# An antibody Fv against a helical face of aconitate hydratase

An arginine sits in the middle of a largely helical site on aconitate hydratase from Bacillales. In the starting antibody Fv, phenylalanines lie against it, a glutamate pairs with its charge, and a backbone hydrogen bond adds a further link. Around it, the target presents nonpolar side chains, glutamates and several lysines.

The target, possibly a single domain of the protein: MIHCSDRQFVHELIVFELAIRTLKYDFSLLPTFKMHRFYAHMLEQFVESLRIEYAICKKLLAKKGIRLAQFVKVDAYFCDVRLVTAGEELTIRYANQALKIAVEELLFKKLKNESLFPKKHL

The starting Fv: VH: QVELVQSGAEVKKPGESLKISCKGSGYTFTFRSIGWVRQAPGKGLEWMGIIFPGNSNTRYSPSFQGQVTISADKSISTAYLQWSSLKASDTAMYYCATEEGFDLDLAYWGQGTLVTVSS VL: DIALTQPASVSGSPGQSITISCTGTSSDIQDDDDVSWYQQHPGKAPKLMIYDDDRRASGVSNRFSGSKSGNTASLTISGLQAEDEADYYCSSIEFRKLYYVFGGGTKLTVL

The two are predicted to dock like this:
Amino acid sequence: MIHCSDRQFVHELIVFELAIRTLKYDFSLLPTFKMHRFYAHMLEQFVESLRIEYAICKKLLAKKGIRLAQFVKVDAYFCDVRLVTAGEELTIRYANQALKIAVEELLFKKLKNESLFPKKHL
Amino acid sequence: QVELVQSGAEVKKPGESLKISCKGSGYTFTFRSIGWVRQAPGKGLEWMGIIFPGNSNTRYSPSFQGQVTISADKSISTAYLQWSSLKASDTAMYYCATEEGFDLDLAYWGQGTLVTVSS
Amino acid sequence: DIALTQPASVSGSPGQSITISCTGTSSDIQDDDDVSWYQQHPGKAPKLMIYDDDRRASGVSNRFSGSKSGNTASLTISGLQAEDEADYYCSSIEFRKLYYVFGGGTKLTVL
Repeated sequence: MIHCSDRQFVHELIVFELAIRTLKYDFSLLPTFKMHRFYAHMLEQFVESLRIEYAICKKLLAKKGIRLAQFVKVDAYFCDVRLVTAGEELTIRYANQALKIAVEELLFKKLKNESLFPKKHL
Repeated sequence: QVELVQSGAEVKKPGESLKISCKGSGYTFTFRSIGWVRQAPGKGLEWMGIIFPGNSNTRYSPSFQGQVTISADKSISTAYLQWSSLKASDTAMYYCATEEGFDLDLAYWGQGTLVTVSS
Repeated sequence: DIALTQPASVSGSPGQSITISCTGTSSDIQDDDDVSWYQQHPGKAPKLMIYDDDRRASGVSNRFSGSKSGNTASLTISGLQAEDEADYYCSSIEFRKLYYVFGGGTKLTVL
């Protein structure tokens, strides 16, 4: 149903979506920290750094008829990710820890490759 | 419930400055873009530009580059559209709008600010 | 670079289906551009009806549908009602440049 060459892009879309959802949730908790304004600024920069890659990934898969529908909790260890492809619904089961690790790897990659403060030029 | 509330109508003379505002509520202001759209009387919609309040990144339509300034103050969830010297041709309705997701569509619109510039 | 051309007006009778076209005047509106459709009643702000070429916005009747083929996008309104009389604008979003363009608008008259 999903071609082997598209599986990696589907995985990337899922990881982007979860990363963004996670950062938004963590942002809602930041007011409880002493340095909350500093952390909020950093998270805002992070979310903006993911925006374009997420949009491009979503658009590329949509051209192939593949759209992410929802995440469904199965239990403490697994979730189901539901996709719509060629008018059919498809479900991919993920280990929650595998998704967490993938999100962490994405975020650390972004941290290594980007300044967390705006640059004016150069 | 996402809401955008714009500042009130303005009557100005050519050469005067103006700054109109768009306040967002019901969502995290810095996680959605704000676009500005002009509609001259009896005319169609014209996209002016967009700001991403989270990092202040701003893009302008080529037709409006250098004509207006788009800015935001994230501490009060407010975006601004600003002229340093108004012209009679700036007479129009001005809308702000924001997206639902990261898809840059204009899902939620302010009520509009009518700007009239006449001598 | 991208310009969108719409007919100035279209008309139909209650219960009929009508289609409003939106054609790119540059090379292409396919791969990097998403087409959206907005409805505007007199004196009111525009309302998003269709986004991502063919997806209805929340709360929009299934009488409204969007499609895109080649360099042309279409908005179809089935079961035409008096309340559908309005101006309709297509737009194209160029994600890599992060900007929009609007079509010139189409006045829909319900006879």

The arginine is R51. Target residues carry no prefix, while H: and L: mark the binder's heavy and light chains, each numbered sequentially rather than by an antibody scheme. Every verdict on binding comes from a prediction of the interface, with structures and outcomes alike computed, not measured. Each step mutates the best design so far, called the incumbent, and is compared with it.

## Step 1: H:F31Y and H:F102Y

Two phenylalanines each gain a hydroxyl. H:F31, in CDR-H1, rests against K24, F27, E44 and V47 and has a backbone hydrogen bond to R51. H:F102, in CDR-H3, contacts I20, K24, V47, R51 and Y54.

The variant is predicted to bind far worse, and it has no reliable placement on the target. Burying a hydroxyl without a partner is costly, which may be the trouble, but this step cannot separate the two mutations.

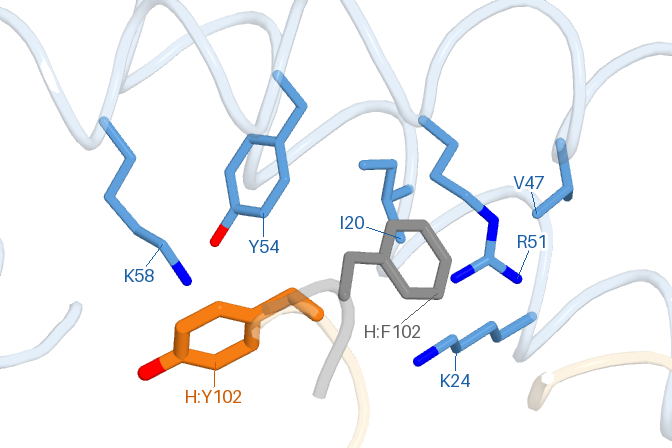
H:F102Y laid onto the earlier pose, with the old side chain gray, the new one orange, and target residues I20, K24, V47, R51, Y54 and K58 blue. Here and below, any dashes link polar atoms that lie close in one sampled model; some don't hold up in repeat predictions, and the text doesn't count them.

## Step 2: H:D103Y

H:D103, a CDR-H3 aspartate that only grazes K58, becomes tyrosine. This comes out far behind in the prediction. No dependable pose emerges, and so faint an original contact does little to explain the loss.

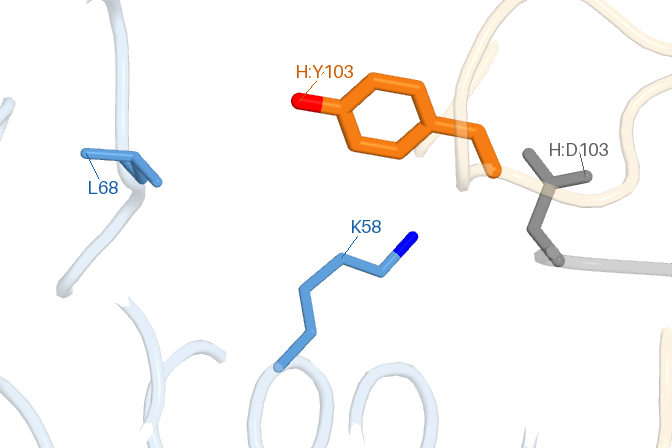
H:D103Y beside target residues K58 and L68.

## Step 3: L:D31Y

In CDR-L1, tyrosine replaces L:D31, which brushes K59 and K63. Predicted binding is about the same, so the incumbent stays. L:Y31 makes a backbone hydrogen bond to K63, which may offset whatever attraction the aspartate supplies.

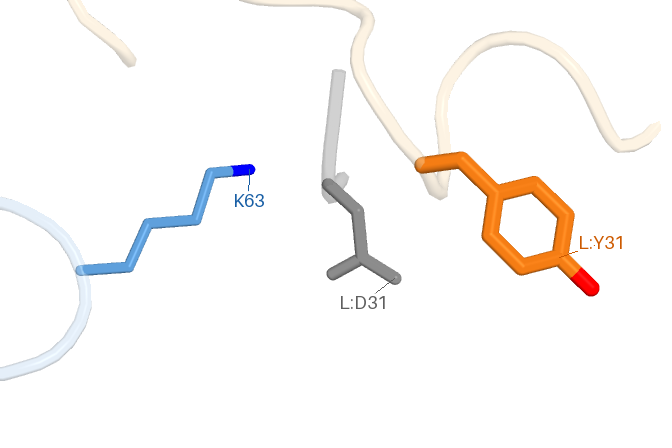
L:D31Y next to target residue K63.

## Step 4: H:G54R

H:G54, in CDR-H2, forms a backbone hydrogen bond to Q45. With arginine in its place, the Fv is predicted to bind far worse and cannot be positioned with confidence. Glycine permits close approach and unusual backbone angles, and a long side chain may interfere with either.

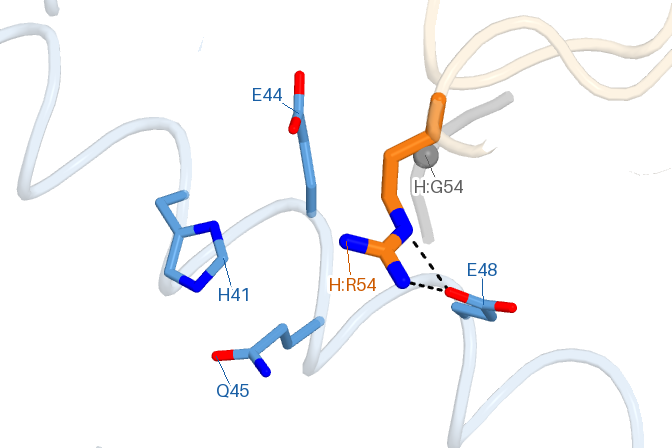
H:G54R with target residues H41, E44, Q45 and E48.

## Step 5: H:F31Y

The CDR-H1 mutation from step 1 now stands alone, altering the ring that meets K24, F27, E44 and V47. It falls far behind in the prediction, leaving no trustworthy pose. This hydroxyl is therefore enough to cause a large loss, probably because it fits poorly beside F27 and V47. The separate effect of H:F102Y remains unknown.

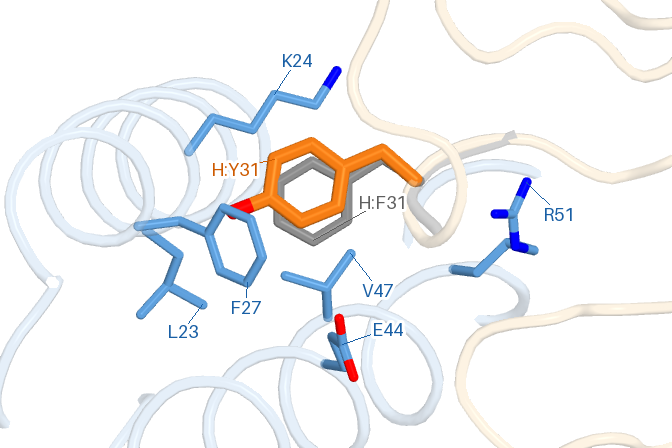
H:F31Y laid onto the earlier pose, among target residues L23, K24, F27, E44, V47 and R51.

## Step 6: L:D31W

Tryptophan takes the place of L:D31, at the fringe of K59 and K63. The result is predicted to bind far worse, and its placement is uncertain. Because tyrosine is tolerated here, losing the charge is an unlikely explanation by itself. The larger indole may simply not fit.

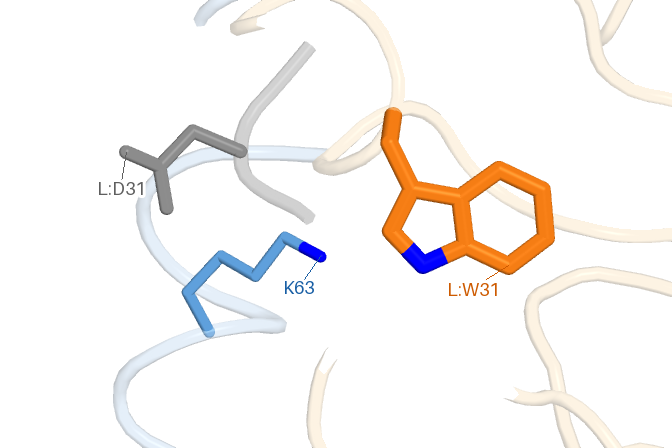
L:D31W laid onto the earlier pose, near target residue K63.

## Step 7: H:G101D

H:G101, in CDR-H3, has no lasting contact with the target and is changed to aspartate. The variant comes out ahead in the prediction and becomes the incumbent.

H:D101 forms a salt bridge and a backbone hydrogen bond with K58. The likely gain is that a previously unengaged position now offers a carboxylate to a nearby lysine.

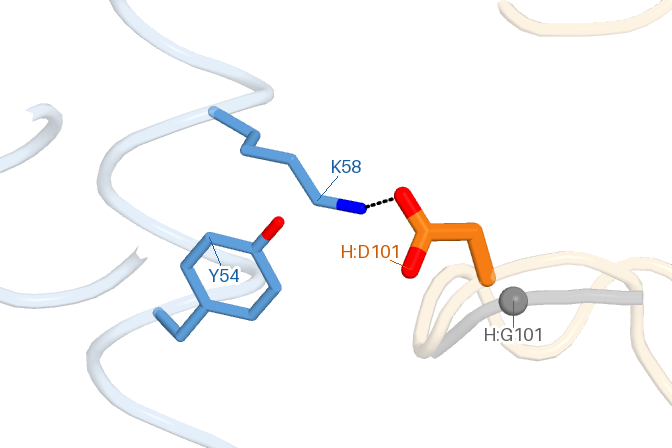
H:G101D with target residues Y54 and K58.

## Step 8: H:D103Y

With H:D101 in place, H:D103 makes no persistent target contact. Changing it to tyrosine gives a design predicted to bind far worse.

The tyrosine only skims Y54 and K58, and the pose shifts. H:F102 gains contact with E17 and R21, and L:D52 pairs with K58. However, H:F52 leaves R51, and the backbone hydrogen bonds from H:G54 to Q45 and from H:D101 to K58 disappear. In this background, the shift seems to cost more than it returns.

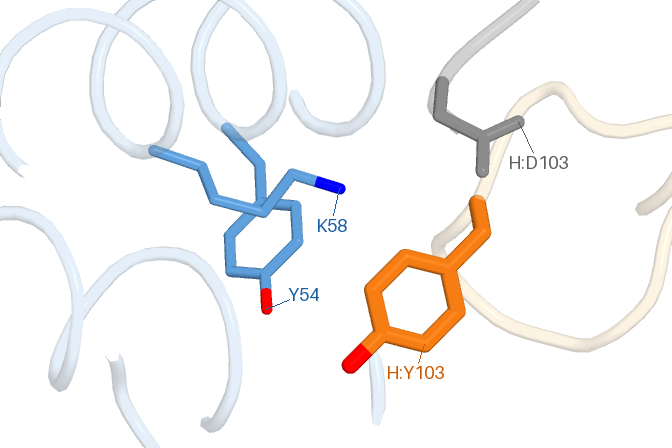
H:D103Y near target residues Y54 and K58.

## Step 9: L:R55T

L:R55, in CDR-L2, lies against R67, bringing like charges together. Substituting threonine leaves the prediction roughly level, and the mutation is not kept. The shorter residue has no regular contact with the target, so relief from repulsion may be cancelled by lost packing.

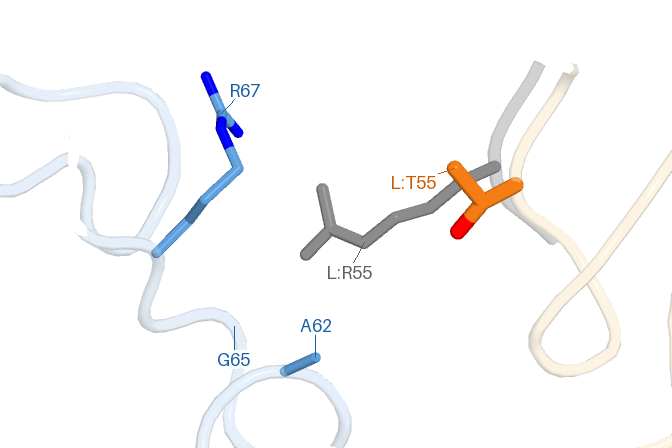
L:R55T with target residues A62, G65 and R67.

## Step 10: H:F31V and L:F95Y

Valine replaces H:F31, which covers K24, F27 and V47 and has its backbone hydrogen bond to R51. Tyrosine replaces L:F95, which rests on A55 from CDR-L3.

Together they come out far behind in the prediction, without a credible pose. Valine probably cannot fill the space of the ring, although the light-chain mutation could also contribute.

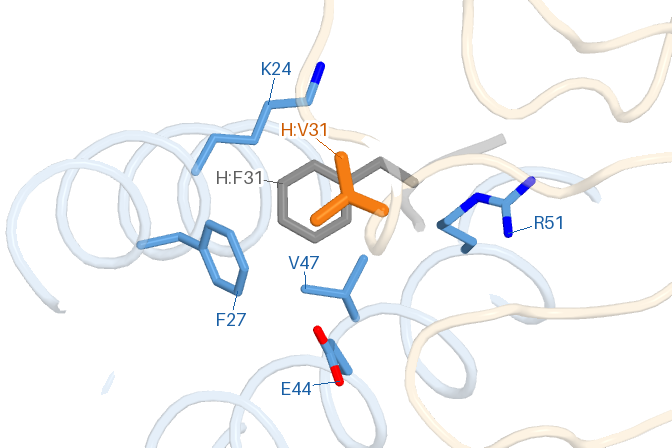
H:F31V among target residues K24, F27, E44, V47 and R51.

## Step 11: L:D34S

L:D34, in CDR-L1, sits against K59 and forms a salt bridge with it. With serine here, the design is predicted to bind better, and L:D34S joins H:G101D in the incumbent.

The serine only grazes K59 and K63, while neighbouring L:D33 gains a backbone hydrogen bond to K63. The smaller, neutral residue may let this acidic loop settle more comfortably. A salt bridge does not always repay the cost of taking its charges out of water.

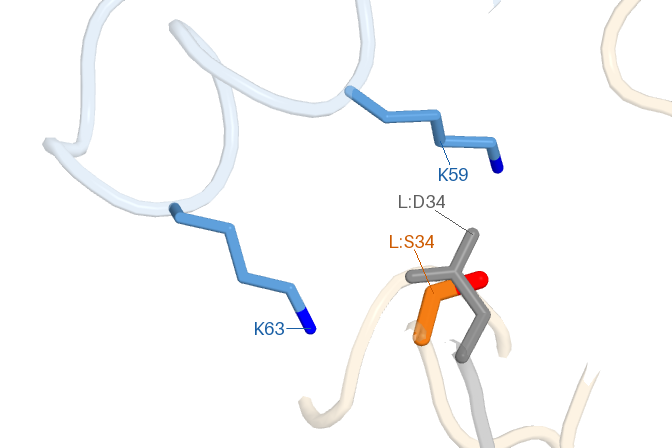
L:D34S beside target residues K59 and K63.

## Step 12: H:F31Y and H:E99R

H:F31, against K24, F27 and V47, again becomes tyrosine. Meanwhile H:E99, the salt-bridge partner of R51 in CDR-H3, has its charge reversed. The prediction puts this pair far behind.

The Fv adopts a different pose, where H:Y31 makes a backbone hydrogen bond to Y25 and H:R99 leans on that same residue. Repulsion from R51 is plausible, but H:F31Y already does badly alone, so the share due to H:E99R is unclear.

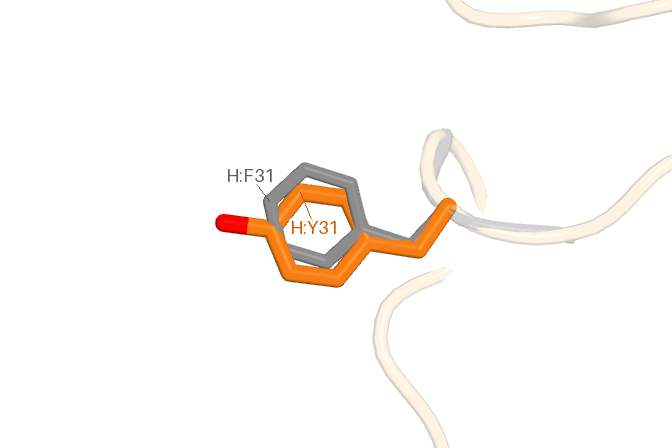
H:F31Y with the old binder laid onto the new pose and no target residue near enough to draw.

## Step 13: H:G54K and L:D32P

Lysine replaces H:G54, with its backbone hydrogen bond to Q45, and proline replaces L:D32, which lightly touches K63 from CDR-L1. This variant is predicted to bind far worse and finds no convincing placement.

The result echoes H:G54R, suggesting that long, basic side chains suit that position poorly. Proline could also distort CDR-L1, so neither mutation can be singled out.

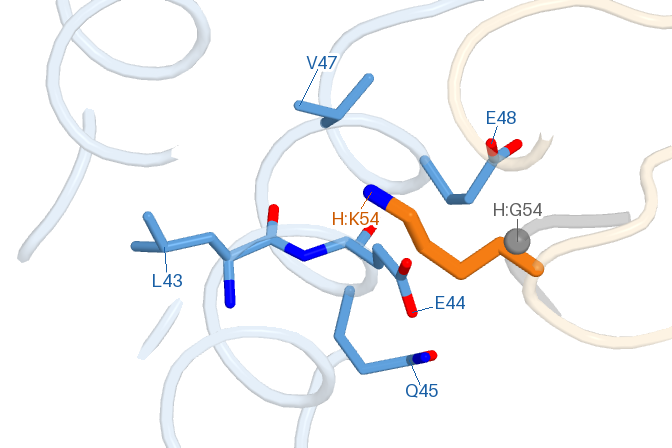
H:G54K laid onto the earlier pose, with target residues L43, E44, Q45, V47 and E48.

## Step 14: H:D103Y

In the incumbent carrying L:D34S, H:D103 brushes K58 and K59. Tyrosine here once more comes out far behind in the prediction.

The ring now lies against K58, L:D31 meets K63, and L:D53 pairs with K59. The backbone hydrogen bond of L:D33 moves from K63 to K59. H:D101 loses its backbone hydrogen bond to K58, and H:D105 its salt bridge to K59. These CDR-H3 losses may outweigh the gains here.

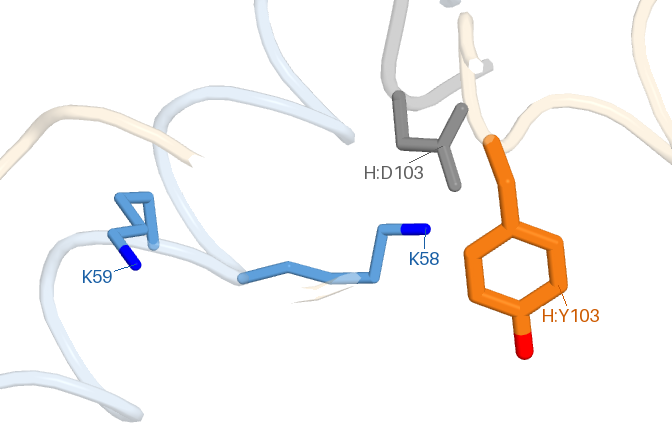
H:D103Y with target residues K58 and K59.

## Step 15: H:F52N and H:D103Y

H:F52, which rests on R51 from CDR-H2, becomes asparagine. H:D103, at the edge of K58 and K59, becomes tyrosine. The combination is predicted to bind better, and both mutations enter the incumbent.

The pose shifts. H:N52 sits against E48 and hydrogen-bonds to it, H:N55 exchanges its packing on E48 for a hydrogen bond, and H:Y103 makes a backbone hydrogen bond to R51. H:F31 reaches L23. H:D101 escapes the like charge of E17 but gives up its backbone hydrogen bond to K58, while H:R32 approaches the like charge of K24.

Only H:F52N distinguishes this variant from step 14, so it helps in the prediction when H:Y103 is present. Perhaps the small amide, a good partner for E48, allows a pose that accommodates the tyrosine. Its effect without H:Y103 is untested.

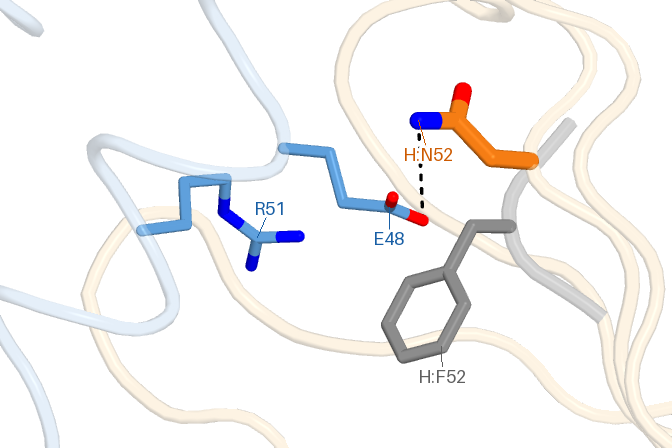
H:F52N beside target residues E48 and R51.

## Step 16: L:F95W

L:F95 now contacts A55, I56 and K59, and is enlarged to tryptophan. The variant comes out behind in the prediction, so phenylalanine stays.

Tryptophan keeps A55 and K59 but loses I56, as does L:R96. The backbone hydrogen bonds from H:G54 to Q45 and from H:Y103 to R51 also vanish, suggesting that the bulkier ring nudges the whole Fv out of position.

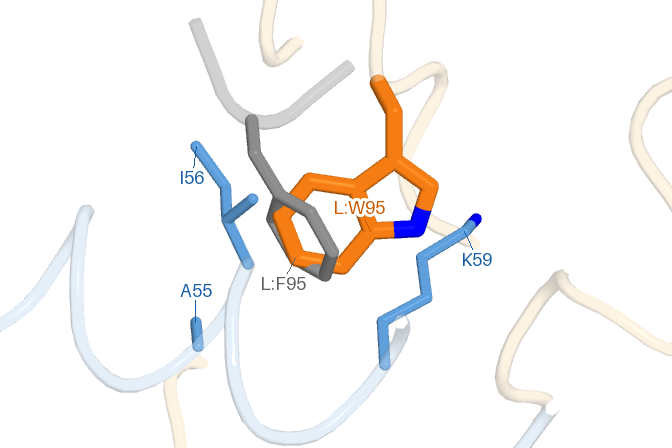
L:F95W with target residues A55, I56 and K59.

## The resulting design

The best of the series is the step 15 variant, carrying H:F52N, H:G101D, H:D103Y and L:D34S. It is predicted to bind far better than the start, and its interface is modelled with confidence.

Its sequence: VH: QVELVQSGAEVKKPGESLKISCKGSGYTFTFRSIGWVRQAPGKGLEWMGIINPGNSNTRYSPSFQGQVTISADKSISTAYLQWSSLKASDTAMYYCATEEDFYLDLAYWGQGTLVTVSS VL: DIALTQPASVSGSPGQSITISCTGTSSDIQDDDSVSWYQQHPGKAPKLMIYDDDRRASGVSNRFSGSKSGNTASLTISGLQAEDEADYYCSSIEFRKLYYVFGGGTKLTVL

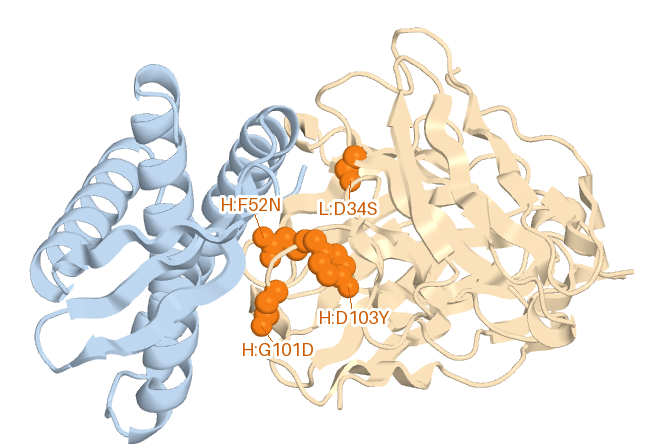
The whole final complex, with the target pale blue, the binder pale orange, and side chains that differ from the start as orange spheres.

## What this target wants from a binder

The predictions favor phenylalanines on the nonpolar parts of the helices: H:F31 at L23, F27 and V47, H:F102 at I20 and Y54, and L:F95 at A55 and I56. R51 is held by the carboxylate of H:E99, the aliphatic side chain of H:L104, and backbone hydrogen bonds with CDR-H1 and CDR-H3.

The favored design meets the acidic region with donors and bases: H:N52, H:N55, H:N57 and H:R59 at E48, and H:T30 and H:K74 at E44. It meets the lysines with acids, H:D101 now pairing with K24, L:D52 with K58 and L:D53 with K59. Many of these positions are never varied, so their roles rest on the modelled structure. Even beside K59, a small neutral residue can be preferable, as L:S34 shows.

The predictions argue against tyrosine in place of H:F31, long basic side chains in place of H:G54, and tryptophan in place of L:D31 or L:F95. They favor H:Y103 only in company with H:N52, so a mutation that fares badly alone can still belong in the best combination.